# Recognition of the methyltransferase UbiE by a minibinder

This site on UbiE, a C-methyltransferase of ubiquinone and menaquinone biosynthesis, posed a problem of mixed chemistry. Aromatic rings and prolines lay among charged side chains and exposed backbone, so a binder had to cover nonpolar surface while leaving polar groups with hydrogen-bond partners. All structures and outcomes described here were computed predictions, and none was measured in an experiment.

Target sequence: MVDIAPGAVPSPNIWNSPQVYEIENRAVDPDGAIEAALRRLRPWAGATVLDLGCGTGFHLPMFAREAARVVGVEPHARLAAAARARVRDLPNVTVRVGTAQALPLPDASVDVVHARWAYFFGPGCEPGLAELDRVVRRGGAVFVIDNDATRSTFGGWFRRGLPSYDPAAVERFWTRRGYQREPLMIRWVFGSRADLAAVLKIEFPAALAETFLREHDGLEVDYAINIWWRAR

Starting binder, 78 residues: GMFSHAYVGDEIGREFLKLVADKWIEIYEENKDNEDIKEYAKLQIKILFDYAKKSKDTSKEMKKIKKSFSDYRKKNLE

Predicted complex (target, then binder):
């Protein structure tokens, strides 16, 4: 378990509970609103796509159906191995171990970058942003999908876990760097209360996870996000 | 999710850094009998404490976090 790329900081959800994180990935956005928004903003048919922080490769097949080439980059070697196993039969997909600040890719080698809840993008991530500028071709785009905790049920939970959340600072960070915001309301939709409970436990401190489970009826959680994006 | 991010910065991150570190501490303390998980969690805690140590954030809140991390490390990880 000490087989991560230099400079990576692993989150405590996927690296220790990949099976539960798989449940979460299946629960997120079953209507495909993120995919539809990404396709509207910059289609990837015939393109080269980078999935940055690809984890166990959950999203790689979605891109592979239309892209000429998909590259997943994941700092955790064990997760990268799981991603390779997932995409074994997809000849246009490669998975590499690497970090955002030192991408194992040549200059101007990708058309679309997709980073979905992969790394914390904020103060201190500038070397990673510089790497995205380096690898993206002219006419390409970068997409960073992250929480919008200003609204939704999930957003309320997020703010109770992180009272210092400052959406104005987040917006200033991205807009200063030329990114635009595409807001979107998605949902978590679970098959059972046990699945919801398991996902809450990996995504929140234990006491808050227990509280949110008790307070929330049903299997659906509305969930606001932002797609921060920039064309090159 | 909330813990879907990896921390890399100071401004928005001191409270988030603490949340992530506290979660790794929970994992460490709850998995004492699983050597692989225990040692992995211990490594992550040390990495996060080192990030806090290098932080340019001079607030009272960050100083309290640094003190708490230093105390935890001395008692539990050394």

The binder met the target through an N-terminal loop and two helices. Each trial altered the best design so far, the incumbent, and was compared with it.

Trial 1. Met2Ile changed a binder loop residue that lay against target Phe158, Gly161, Leu162 and Phe204. The variant ranked worse. Isoleucine kept those partners and the backbone hydrogen bond to target Glu203, so the local contacts did not explain the result. A branched side chain may have fitted less comfortably than flexible methionine.

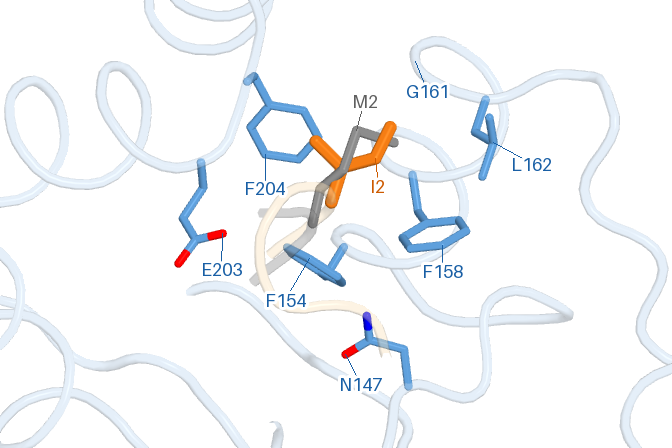
Met2Ile beside target Phe158, Leu162 and Phe204, with the old side chain gray, the new one orange and target residues blue. The close-ups each come from a single predicted structure, whose polar contacts are dashed; some don't hold up in repeat predictions, and the text doesn't count them.

Trial 2. Ser4Ile+Glu26Trp replaced a loop serine that hydrogen-bonded to target Asn13 and Glu203 and touched Trp117, along with a first-helix glutamate that grazed target Pro205 and Ala206. The predicted effect was strongly negative. No reliable binding arrangement emerged. Lost hydrogen bonds or added bulk could have been responsible, but the swaps were not separated.

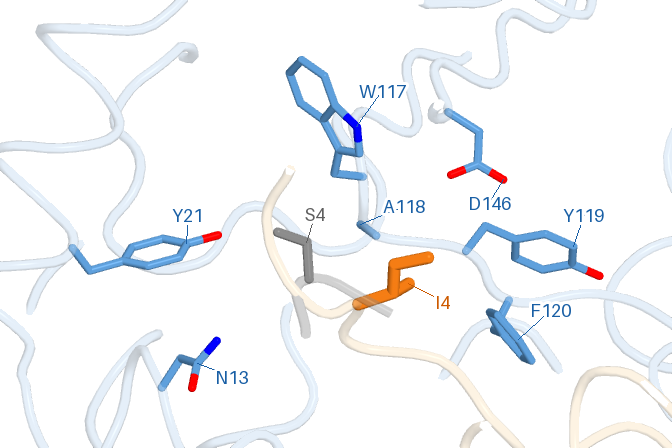
Ser4Ile among target Asn13, Tyr21 and Trp117.

Trial 3. Phe3Leu+Tyr40Ile altered two aromatic residues. Binder Phe3 had rested against target Pro12, Asn13, Glu203, Phe204 and Pro205, while Tyr40, in the second helix, touched target Trp15 and hydrogen-bonded to His76. The variant was expected to be a weaker binder. Leu3 retained only Glu203, and Ile40 touched target Val2 and Trp15 without bonding to His76. Either loss could have mattered.

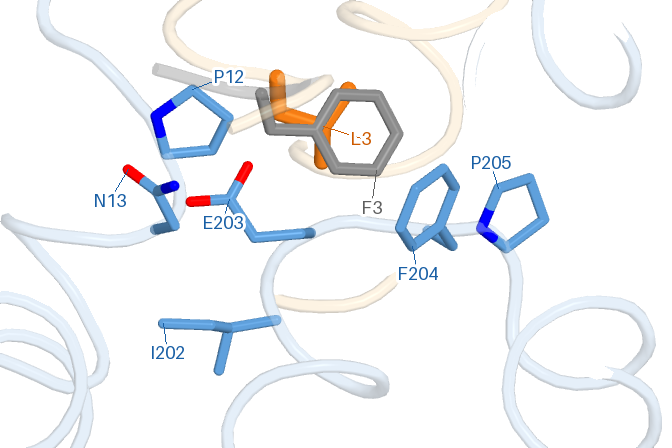
Phe3Leu with target Pro12, Asn13, Glu203 and Phe204.

Trial 4. Glu11Ile+Glu26Ser exchanged glutamates at the margin of the interface, the first in the loop near target Pro123, the second near target Pro205 and Ala206. The pair was expected to reduce affinity. The complex was too uncertain for its contacts to show which swap was responsible.

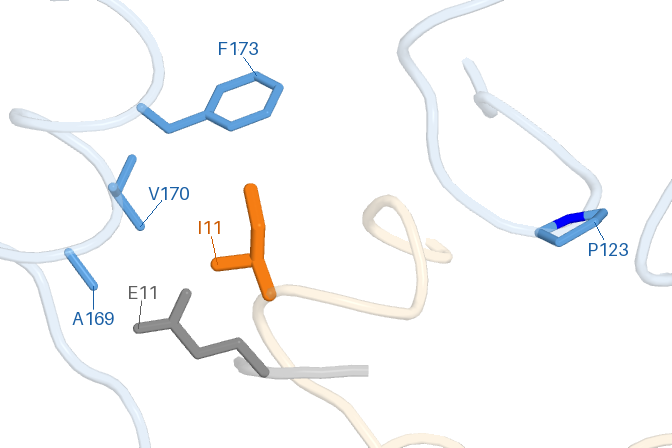
Glu11Ile with target Pro123, Val170 and Phe173.

Trial 5. Glu11Ile was then made alone, at the loop position that brushed target Pro123. It ranked about the same, and the starting design remained the incumbent. Isoleucine only skimmed target Pro123 and Gly124. This tolerance suggested that the preceding loss came from Glu26Ser, alone or in combination.

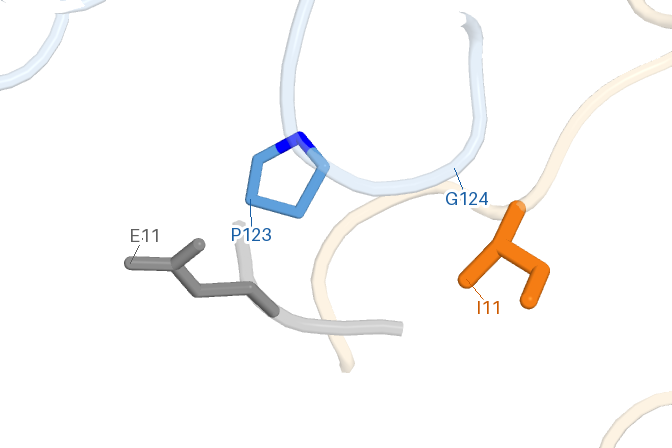
Glu11Ile near target Pro123 and Gly124, with the old binder superimposed on the new pose.

Trial 6. Met2Ala shortened the side chain that reached target Phe158, Leu162 and Phe204. This variant was expected to be a much weaker binder. It could not be placed with confidence, plausibly because a methyl group could not span the hydrophobic space that methionine had occupied.

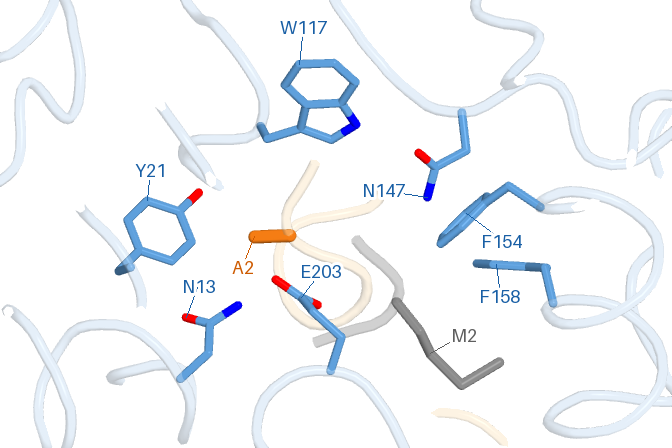
Met2Ala superimposed on the earlier design's pose, near target Trp117, Phe158 and Glu203.

Trial 7. Lys23Phe replaced a first-helix lysine that leaned on target Pro12 and hydrogen-bonded to the backbone of target Lys201 and Phe204. It ranked far worse. No dependable complex was obtained. Lysine offered a slender chain ending in a donor for backbone carbonyls, a combination that a phenyl ring presumably could not replace.

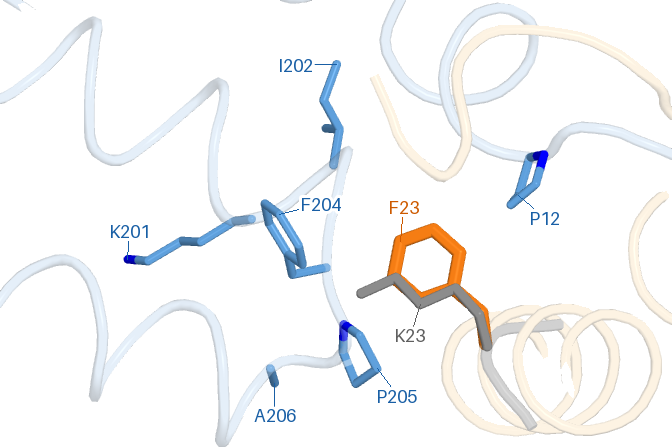
Lys23Phe beside target Pro12, Lys201 and Phe204.

Trial 8. Phe3His changed the ring lying between target Pro12 and Asn13 and the stretch from Glu203 to Pro205. The swap was expected to reduce affinity sharply. The binder's placement became uncertain, which suggested that a smaller, more polar ring was a poor substitute despite being aromatic.

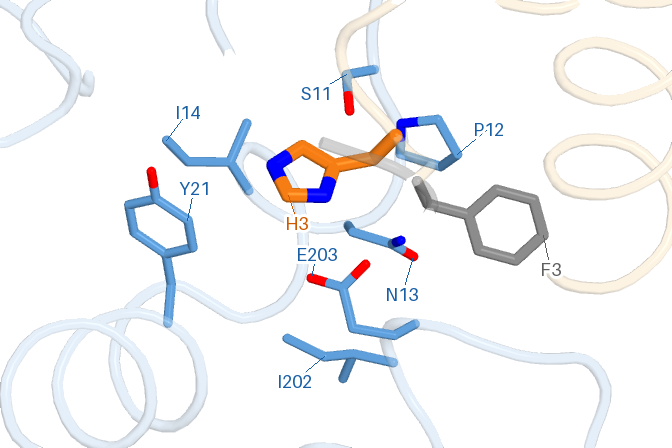
Phe3His among target Pro12, Asn13 and Glu203.

Trial 9. Glu26Gly removed the helical side chain that lightly met target Pro205 and Ala206. The predicted effect was large and negative. No trustworthy arrangement remained, and such faint original contacts hardly explained that. Glycine's flexibility may have destabilized the helix, and serine, tried earlier, is also a poorer helix former than glutamate.

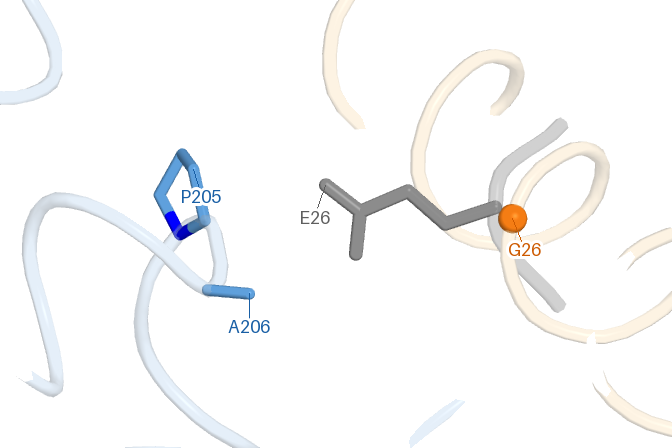
Glu26Gly next to target Pro205 and Ala206.

Trial 10. Met2Gln+Phe3Val changed the neighbors that together covered target Pro12, Phe158, Leu162 and Phe204. The variant ranked far worse. Its contacts could not be assigned reliably. Added polarity at position 2 and a missing ring at position 3 were both plausible causes.

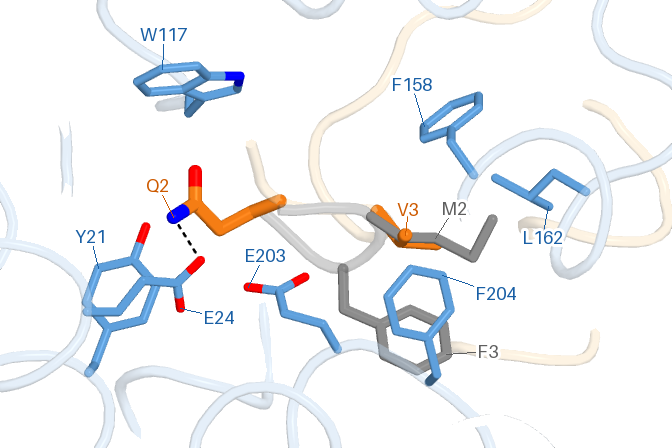
Met2Gln+Phe3Val with target Phe158, Leu162, Glu203 and Phe204.

Trial 11. Gly1Pro replaced the terminal residue, whose backbone hydrogen-bonded to target Asn147 and Tyr223. The swap was expected to enhance affinity, and the variant became the incumbent. Proline kept the bond to Asn147 and set its ring against target Trp117 and Tyr223. That nonpolar contact, perhaps helped by a stiffer terminus, apparently outweighed losses nearby, including a hydrogen bond from binder Ser4 to target Glu203.

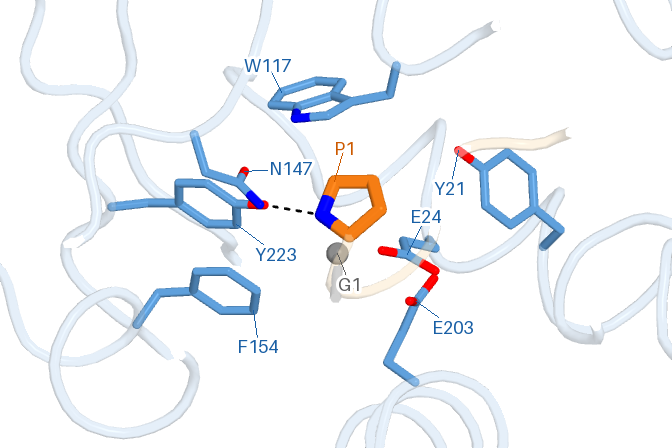
Gly1Pro among target Trp117, Asn147 and Tyr223.

Trial 12. Asp10Gly+Gly13Pro altered the loop further along, where the aspartate grazed target Gly124 and the glycine had no persistent partner. The predicted effect was positive, and both swaps were carried forward. Gly10 stayed near Gly124, while Pro13 met target Phe120. Binder Tyr7 gained contact with target Val9, and binder Leu43 left target Val2. Redistributing flexibility may have helped the loop settle, though neither swap could be credited alone.

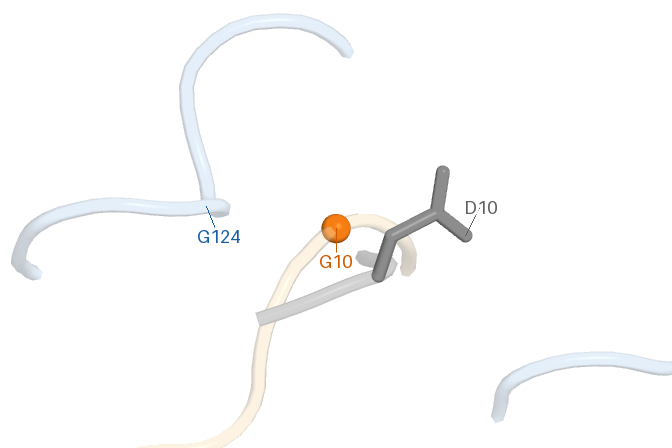
Asp10Gly beside target Gly124.

Trial 13. Phe3Val+Glu26Asp shortened two side chains. In the incumbent, Phe3 touched target Pro12, Asn13, Ile202 and Glu203, while Glu26 lay against target Pro205 and Ala206 and hydrogen-bonded to the latter's backbone. The variant was expected to be a weaker binder. Valine scarcely reached Glu203 and aspartate held no lasting contact, so insufficient reach was a likely fault at either position.

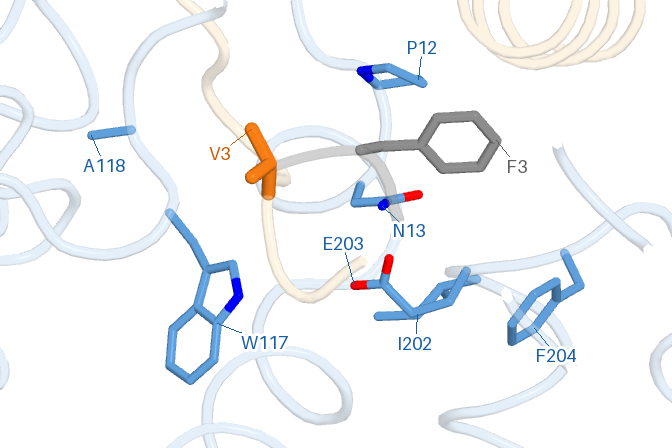
Phe3Val with target Pro12, Asn13, Ile202 and Glu203.

Trial 14. Gly10Glu+Pro13Gly revisited the loop residues beside target Gly124 and Phe120. The pair ranked worse. Glu10 found no stable partner, and Gly13 gave up Phe120, merely brushing target Pro123. This near reversal of trial 12 supported the glycine and proline pairing without separating their contributions.

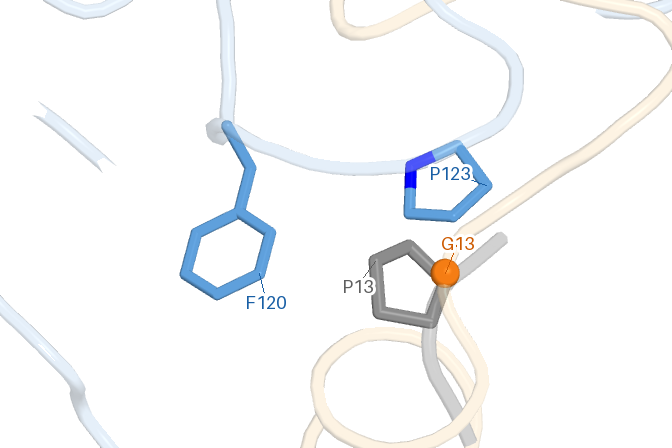
Pro13Gly near target Phe120 and Pro123.

Trial 15. Phe3Leu+Ile12Val changed the ring contacting target Pro12, Asn13, Ile202 and Glu203, and a loop isoleucine resting on target Val9. The swaps were expected to reduce affinity greatly. Val12 still touched Val9, whereas Leu3 met only target Glu203 and Phe204. Loss of the ring seemed the likelier cause, although this trial did not isolate it.

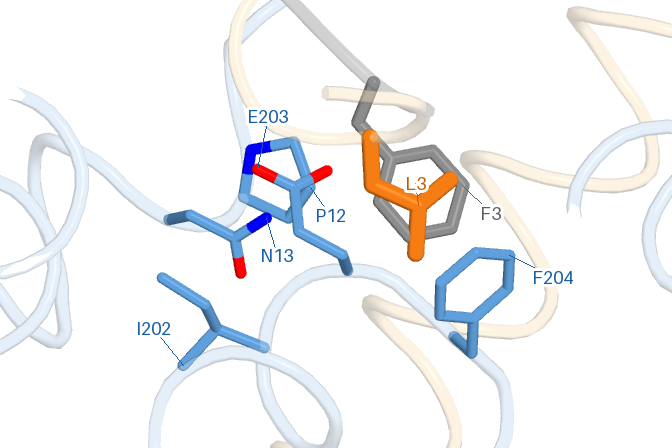
Phe3Leu among target Pro12, Ile202, Glu203 and Phe204.

Trial 16. Ile37Lys replaced a second-helix residue in glancing contact with target Asn16. The variant was expected to be a stronger binder and became the incumbent. Lysine made no consistent target contact, so the benefit had no direct explanation. Elsewhere, binder Met2 gained target Leu162, and binder Tyr7 moved from target Val9 to Leu52 and Thr99. A charged side chain may simply have suited an exposed position better.

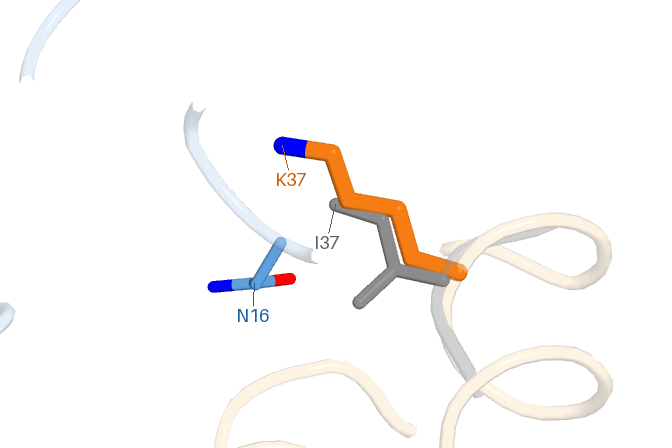
Ile37Lys near target Asn16.

The best design carried Gly1Pro+Asp10Gly+Gly13Pro+Ile37Lys. It ranked far better than the start, and its interface was predicted with confidence.

Final sequence: PMFSHAYVGGEIPREFLKLVADKWIEIYEENKDNEDKKEYAKLQIKILFDYAKKSKDTSKEMKKIKKSFSDYRKKNLE

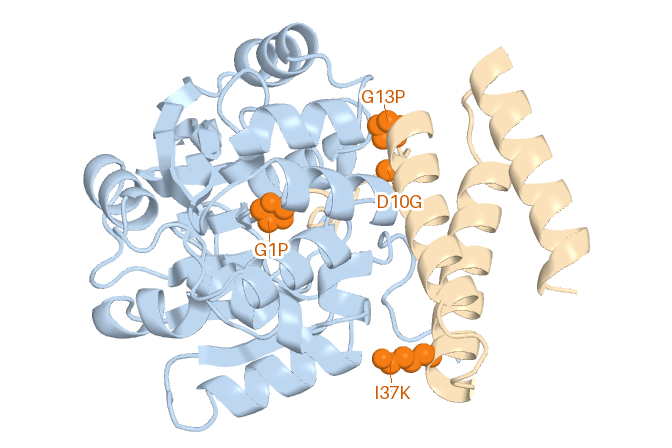
The final complex, with the target pale blue, the binder pale orange and side chains that differ from the start shown as orange spheres.

The predictions favored a binder anchored by its N-terminal loop: proline at position 1 against target Trp117 and Tyr223, a long, flexible methionine at 2 against target Phe158 and Phe204, and phenylalanine at 3 bridging target Pro12 and Glu203. Polar contacts followed in the final model, from binder Ser4 to target Asn13 and Tyr21, and from binder His5 to target Asp146. Binder Gly10 and Pro13 were favored as a pair, with Gly10 bonding backbone to backbone with target Gly124, although the proline's contact with Phe120 did not persist.

On the helices, the predictions favored lysine at 23 to reach the target backbone, glutamate at 26, and lysine over isoleucine at 37. Binder Trp24 lay along target Pro10 to Pro12 but was never varied. The changes to avoid were shortening or branching Met2, replacing the phenyl ring of Phe3, exchanging Lys23 for a nonpolar ring, and putting glycine into the helix at position 26.